The target is methylaspartate mutase from Actinomycetes, or possibly one domain of it. The binding site spans a largely hydrophobic helical surface, a neighbouring strand and nearby loops.

Target sequence: MKRLVLLSSVSSDAHTWNLVYLQLLIEELGHDVVNLGACVPDGLLVESALRHGPDLVVLSTVNGHGYGDGKRVITALRAQQALRNTPVVIGGKLGVAGPLEPERVDELRAAGFDAVFGTDAGAEELRRFIGDLVPTSAGGELVT

The starting design is a 63-residue minibinder with two helices: QRKFSEKKIKKIIKIFLRLFRLYAEYKIEEFKKNDDKTEEDLEREIRERFEEDIREMLRFIFQ

The predicted pose of the binder on its target:
């Protein structure tokens, strides 16, 4: 089933290549992408998510500040009633020294992210997450 | 040796150029709202980002 994916980095992160790569990946899976690019202000991200009504929001940040930036951004997104149930994921180089500690990953999930992907198999994790987004039309899929 | 088709290379370039345009627009808008930077600072920041992005793109396409 074709999905609409909103793809973005965060306001502190000017890196672009991760976003090019992810757009290619998501489109090869058969989905449409709205790519906001790098250095996206929180307000623009929230406004874009409300306007486009995406099936999934993917945040990618690789500057090592993903914990603090992620908490700020997900708080802004989840403050919107219309985005309460929208799947939102974050991945990339989230910590300066590498992957975040499990406690911080748990805090990001508690703040509202549906998944947090580390630097290792992030592309494969995203592909699998997208494949599981919507239960089959039977609605009776009992395993998540 | 090249690992992408010509069609895919053109698509990579198209996406890259669009994302760079958005980056430049965001930075110009930021500059308009904050007079702490000179026009020379803005030009240098955007130019240096573009140069680095071109190097990253070419590395990805031809590595």
């Amino acid at each position: 089933m074709k999905r609409l994916v909103l793809l973005s980095s965060v306001s502190s992160d000017a890196h672009t290549w991760n976003l090019v790569y992810l757009q290619l990946l998501i489109e090869e899976l058969g989905h449409d992408v709205v790519n906001l690019g790098a250095c996206v202000p929180d307000g623009l991200l929230v406004e874009s998510a409300l306007r486009h009504g995406p099936d999934l929001v993917v945040l990618s940040t690789v500057n090592g500040h993903g914990y603090g930036d992620g908490k700020r951004v997900i708080t802004a997104l989840r403050a919107q009633q219309a985005l309460r149930n929208t799947p939102v994921v974050i991945g990339g180089k989230l910590g300066v020294a590498g992957p975040l500690e499990p406690e911080r990953v748990d805090e990001l999930r508690a703040a509202g992210f549906d998944a947090v992907f580390g630097t290792d198999a992030g592309a494969e994790e995203l592909r699998r997450f997208i494949g599981d987004l919507v239960p089959t039309s039977a609605g009776g899929e009992l395993v998540t | 040796q090249r690992k992408f088709s010509e069609k895919k290379i053109k698509k990579i370039i198209k996406i890259f150029l669009r994302l760079f345009r958005l980056y430049a627009e965001y930075k110009i808008e930021e500059f308009k709202k904050n007079d702490d930077k000179t026009e020379e600072d803005l030009e240098r920041e955007i130019r240096e980002r573009f140069e680095e992005d071109i190097r990253e793109m070419l590395r990805f396409i031809f590595q």

All structures and outcomes here are computed, and none is confirmed by experiment. Each round mutates the best design so far, called the template, and is compared with it.

Round 1 changes isoleucine 15 to leucine and phenylalanine 60 to tyrosine, and the modelled complex seems about as tightly bound. On helix 1, Leu15 keeps the contacts with target Val20 and Gln23 but loses Leu24. On helix 2, Tyr60 meets target Trp17 and Tyr21 as phenylalanine does. A salt bridge from binder Lys8 to target Glu28 also disappears. The template is unchanged.

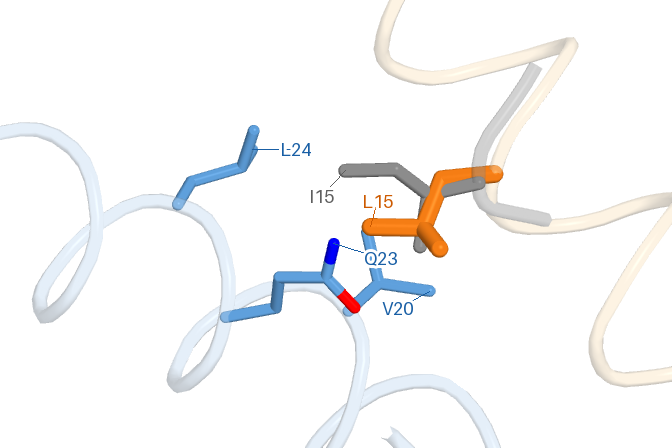
Isoleucine 15 to leucine beside target Val20, Gln23 and Leu24, with the old side chain gray, the new one orange and target residues blue. Throughout, dashed lines are the polar contacts of just the one model drawn; some don't hold up in repeat predictions, and the text doesn't count them.

Round 2 changes phenylalanine 60 to tyrosine alone, and the predicted grip stays much as it was. Either ring lies against target Trp17 and Tyr21, so the added hydroxyl appears to matter little here. A hydrogen bond forms between binder Asp53 and target Thr16, but the mutation is not kept.

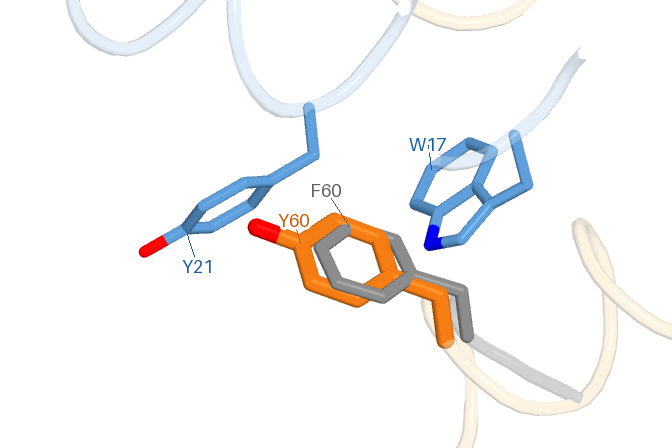
Phenylalanine 60 to tyrosine, with target Trp17 and Tyr21.

In round 3, the predicted binding outcome for tyrosine 26 to arginine is a gain. On helix 1, the tyrosine hydrogen-bonds to the backbone of target Leu36 and rests against Val40 and Leu44. Arginine gives up that packing but bonds to the backbone of both Leu36 and Ala38, probably because its guanidinium group can donate to neighbouring carbonyls. Binder Tyr23 also gains contact with target Ala14, and binder Arg49 with target His15, while binder Leu22 eases off target Leu36. Arg26 enters the template.

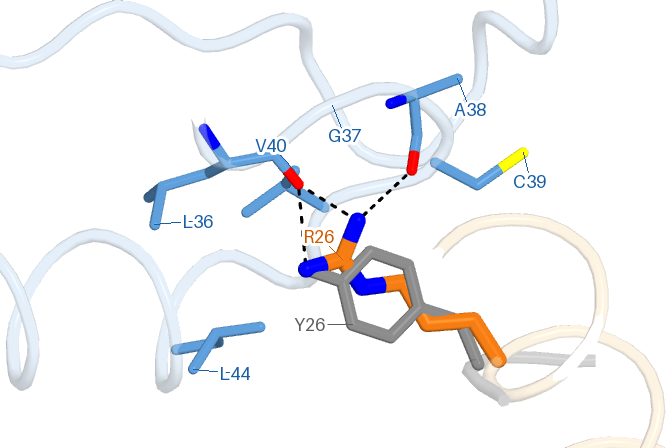
Tyrosine 26 to arginine, with target Leu36 through Val40 and Leu44.

Round 4 changes arginine 49 to leucine, and predicted affinity falls sharply. From helix 2, arginine lies against Ala14 and His15 in a target loop, whereas leucine reaches only Ala14. A shorter, branched side chain with no polar tip seems a poor match for this loop. Arg49 stays.

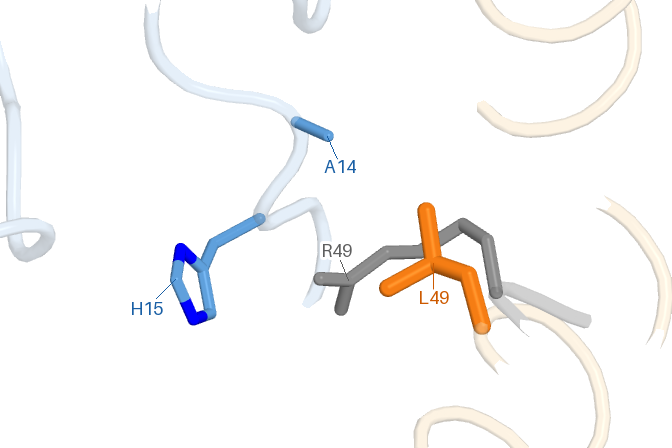
Arginine 49 to leucine, with target Ala14 and His15.

The round 5 variant, leucine 19 to glycine with methionine 57 to lysine, has far lower predicted affinity. Binder Leu19, on helix 1, sits among target Thr16, Leu19, Val20 and Asn35, and glycine holds none of these contacts. On helix 2, Lys57 still meets target Trp17 but brings a charge where methionine is nonpolar. Binder Arg49 also loses target His15. Lost packing and the tendency of glycine to destabilize helices are plausible causes, although the mutations are not tested separately. Both are discarded.

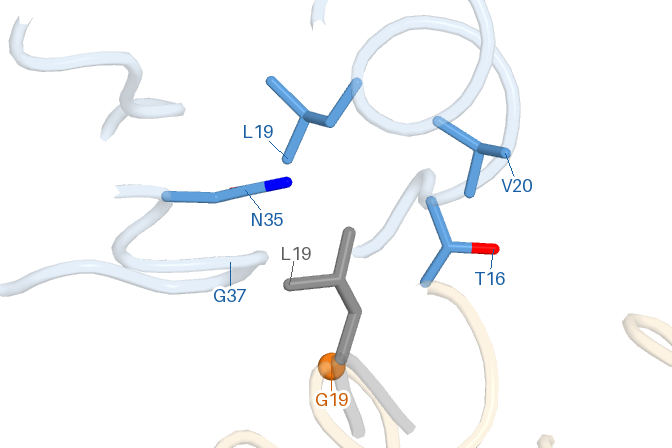
Leucine 19 to glycine, with target Thr16, Leu19, Val20 and Asn35.

With glutamate 56 to phenylalanine in round 6, the modelled complex seems just as tightly bound. Both side chains reach from helix 2 to target Trp17, and the aromatic ring finds no additional partner. The template keeps Glu56.

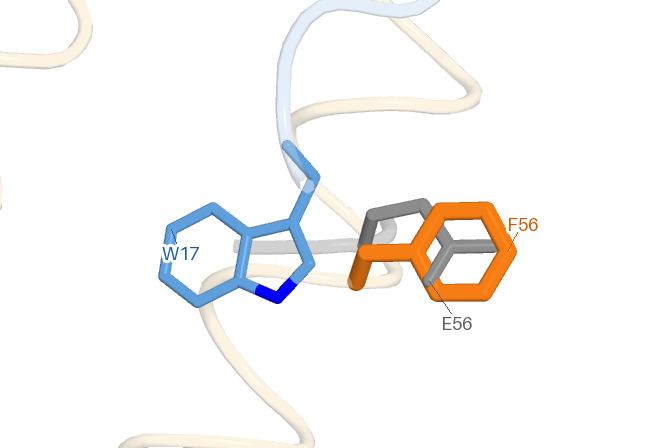
Glutamate 56 to phenylalanine, with target Trp17.

Round 7 changes aspartate 53 to glutamate, and the predicted grip tightens. On helix 2, aspartate only grazes target Thr16 and Trp17. Glutamate hydrogen-bonds to the backbone of both and packs against target His15 and Thr16. Its extra methylene probably brings the carboxylate within reach of the amide groups at the start of the target helix, a favorable place for negative charge. Binder Phe16 also gains contact with target Val20. Glu53 is carried forward.

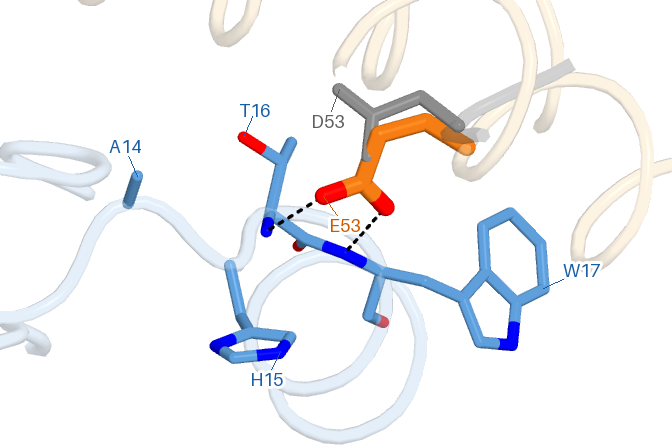
Aspartate 53 to glutamate, with target Ala14, His15, Thr16 and Trp17.

Round 8 combines phenylalanine 20 to tyrosine with leucine 22 to phenylalanine, and the computed outcome is a loss. Both helix 1 positions remain at the fringe of the interface, 20 near target Thr16 and 22 near target Asn35 and Leu36. Binder Arg18 loses its bond to the backbone of target Asn35, and binder Leu19 loses target Val20, although binder Lys8 gains target Leu24. The added bulk may disturb neighbouring contacts, but neither mutation can be singled out, and neither is kept.

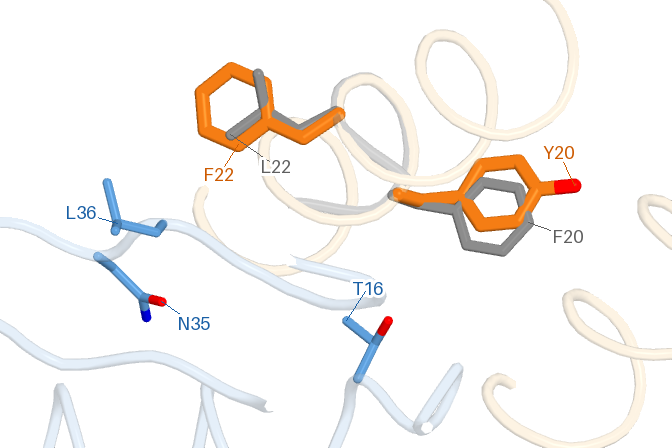
Phenylalanine 20 to tyrosine and leucine 22 to phenylalanine, with target Thr16, Asn35 and Leu36.

With arginine 49 to aspartate in round 9, predicted affinity falls. The short acidic side chain loses target His15 and scarcely reaches Ala14, again suggesting that this loop suits the reach or chemistry of arginine. The template stands.

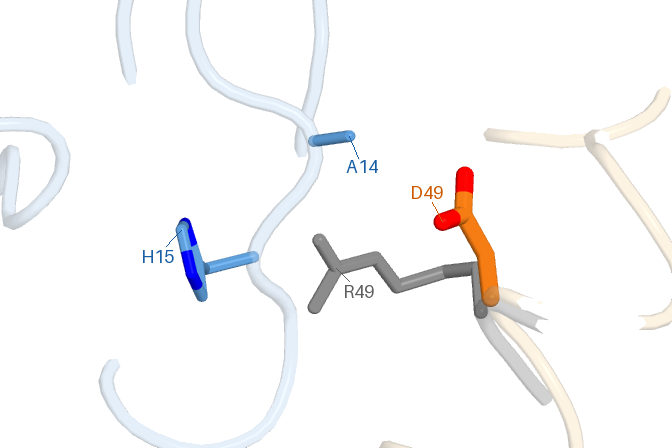
Arginine 49 to aspartate, with target Ala14 and His15.

The round 10 variant, glutamate 56 to leucine with phenylalanine 60 to tyrosine, has higher predicted affinity. The contacts do not explain this, since position 56 still meets target Trp17 and position 60 still meets target Trp17 and Tyr21. Leucine may fit the indole ring better than glutamate or phenylalanine does. However, Leu56 is not tested alone, and Tyr60 is neutral by itself on an earlier template, so the gain is assigned to the pair. Both join the template.

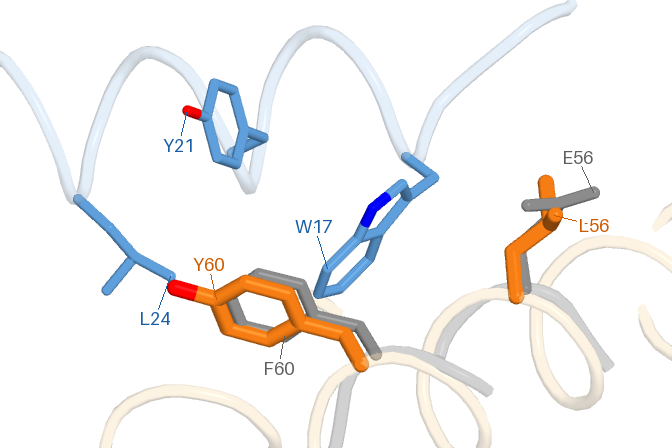
Glutamate 56 to leucine and phenylalanine 60 to tyrosine, with target Trp17, Tyr21 and Leu24.

With methionine 57 to valine in round 11, the modelled complex seems about as tightly bound. The smaller nonpolar side chain still touches target Trp17, which may be enough here. Binder Ile12 loses that tryptophan, while binder Glu53 picks up target His15. Met57 is retained.

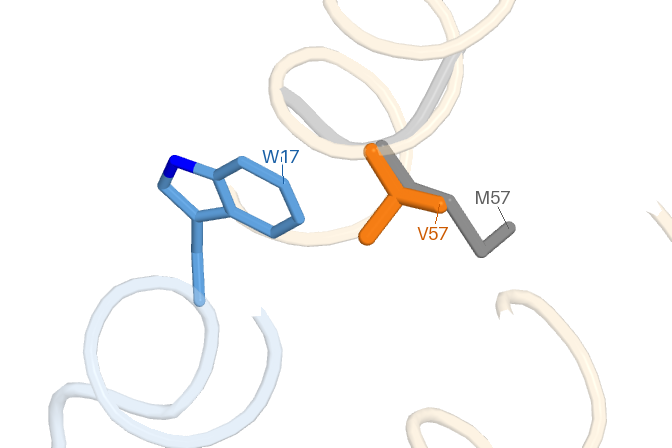
Methionine 57 to valine, with target Trp17.

Round 12 changes lysine 11 to arginine and leucine 17 to asparagine, leaving the predicted grip much as it was. On helix 1, Arg11 preserves the salt bridge to target Glu27 but not the packing against Leu24, so charge may be the more useful feature. Binder position 17 has no lasting contact with the target in either form. Neither mutation is adopted.

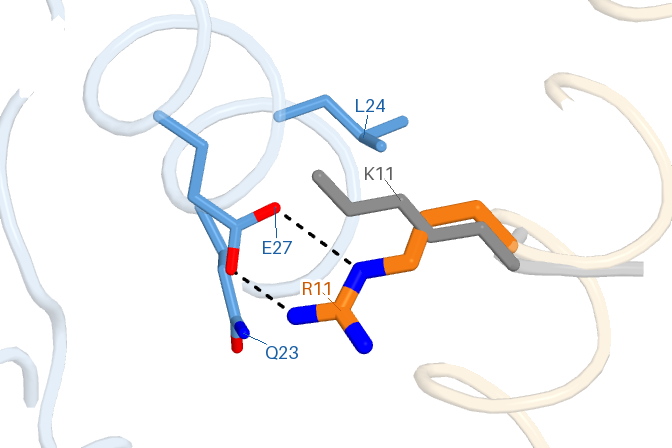
Lysine 11 to arginine, with target Gln23, Leu24 and Glu27.

In round 13, leucine 22 to valine is predicted to bring neither gain nor loss. Leucine only brushes target Asn35 and Leu36, and valine brushes Leu36 alone, so there appears to be little packing to lose. The template keeps Leu22.

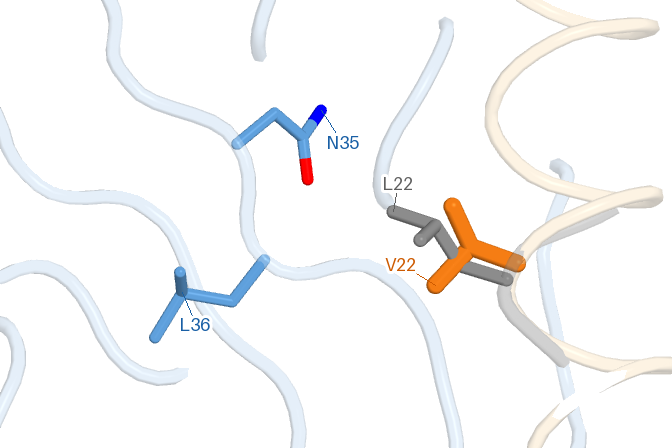
Leucine 22 to valine, with target Asn35 and Leu36.

With arginine 49 to methionine in round 14, predicted affinity drops steeply. Methionine settles against target Thr16 in place of Ala14. Contacts also vanish along helix 1, between binder Phe16 and target Thr16, binder Leu19 and target Val20, and binder Tyr23 and target Ala38. A long, flexible side chain thus seems insufficient, which points to a role for the guanidinium group. Arg49 remains.

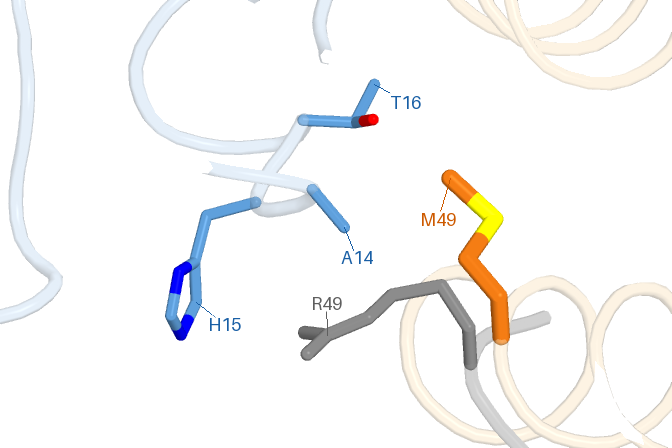
Arginine 49 to methionine, with target Ala14, His15 and Thr16.

The round 15 variant, phenylalanine 4 to leucine with arginine 18 to lysine, has similar predicted affinity. Position 4 lies in a binder loop and makes no stable contact either way. Lys18 loses the hydrogen bond to the backbone of target Asn35, perhaps offset by new contacts from binder Lys8 to target Leu24 and from binder Glu53 to target His15. The template is unchanged.

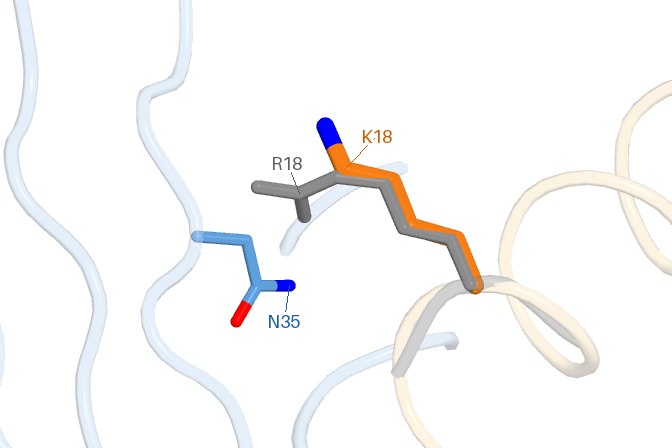
Arginine 18 to lysine, with target Asn35.

Round 16 changes leucine 19 to threonine and tyrosine 60 to methionine, and the modelled complex seems more loosely bound. Thr19 keeps target Thr16 and Leu19 and hydrogen-bonds to Asn35, but loses Val20. Met60 keeps target Tyr21 but loses Trp17. Binder Lys8 and Lys11 add packing against target Leu24 and Glu27, respectively. Reduced hydrophobic cover from either mutation could account for the result, and both are discarded.

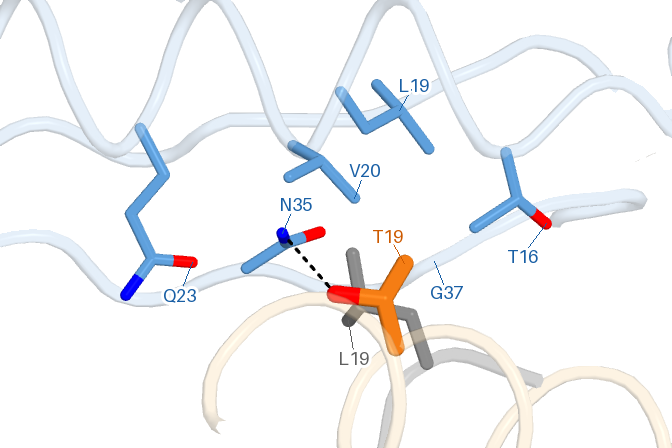
Leucine 19 to threonine, with target Thr16, Leu19, Val20 and Asn35.

The best design is the round 10 template, which carries tyrosine 26 to arginine, aspartate 53 to glutamate, glutamate 56 to leucine and phenylalanine 60 to tyrosine. It is predicted to bind far better than the starting design, and its interface is modelled with confidence.

Final sequence: QRKFSEKKIKKIIKIFLRLFRLYAERKIEEFKKNDDKTEEDLEREIRERFEEEIRLMLRYIFQ

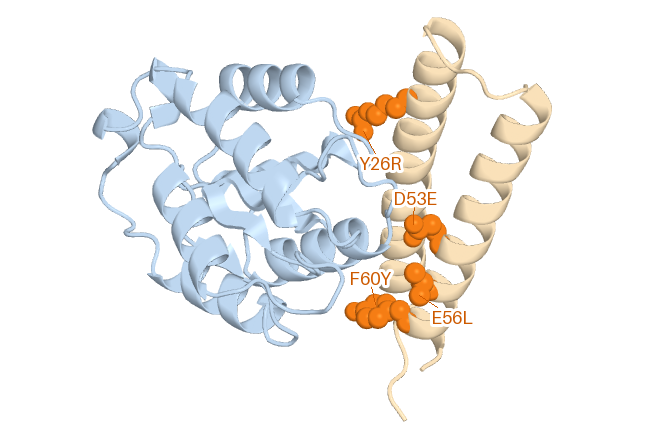
The final complex, with the target pale blue, the binder pale orange and side chains that differ from the start as orange spheres.

For this target, the predictions favor a binder that covers the hydrophobic helix and hydrogen-bonds to the exposed backbone nearby. On binder helix 1, nonpolar Ile12, Ile15, Phe16 and Leu19 together cover target Thr16, Trp17, Leu19, Val20 and Leu24, while binder Tyr23 rests on the loops. On helix 2, Leu56, Met57 and an aromatic residue at 60 surround target Trp17, with Leu56 and Tyr60 favored as a pair. The polar positions with the clearest support are Arg26 for the backbone of target Leu36 and Ala38, Glu53 for the backbone of target Thr16 and Trp17, and Arg49 beside target Ala14.

The predictions tolerate either lysine or arginine at binder positions 11 and 18, and valine at 22 or 57. They disfavor replacing Arg49 with leucine, aspartate or methionine. On the less certain evidence of paired mutations, they also disfavor a small residue at 19, lysine at 57, loss of the ring at 60, and added bulk at 20 and 22.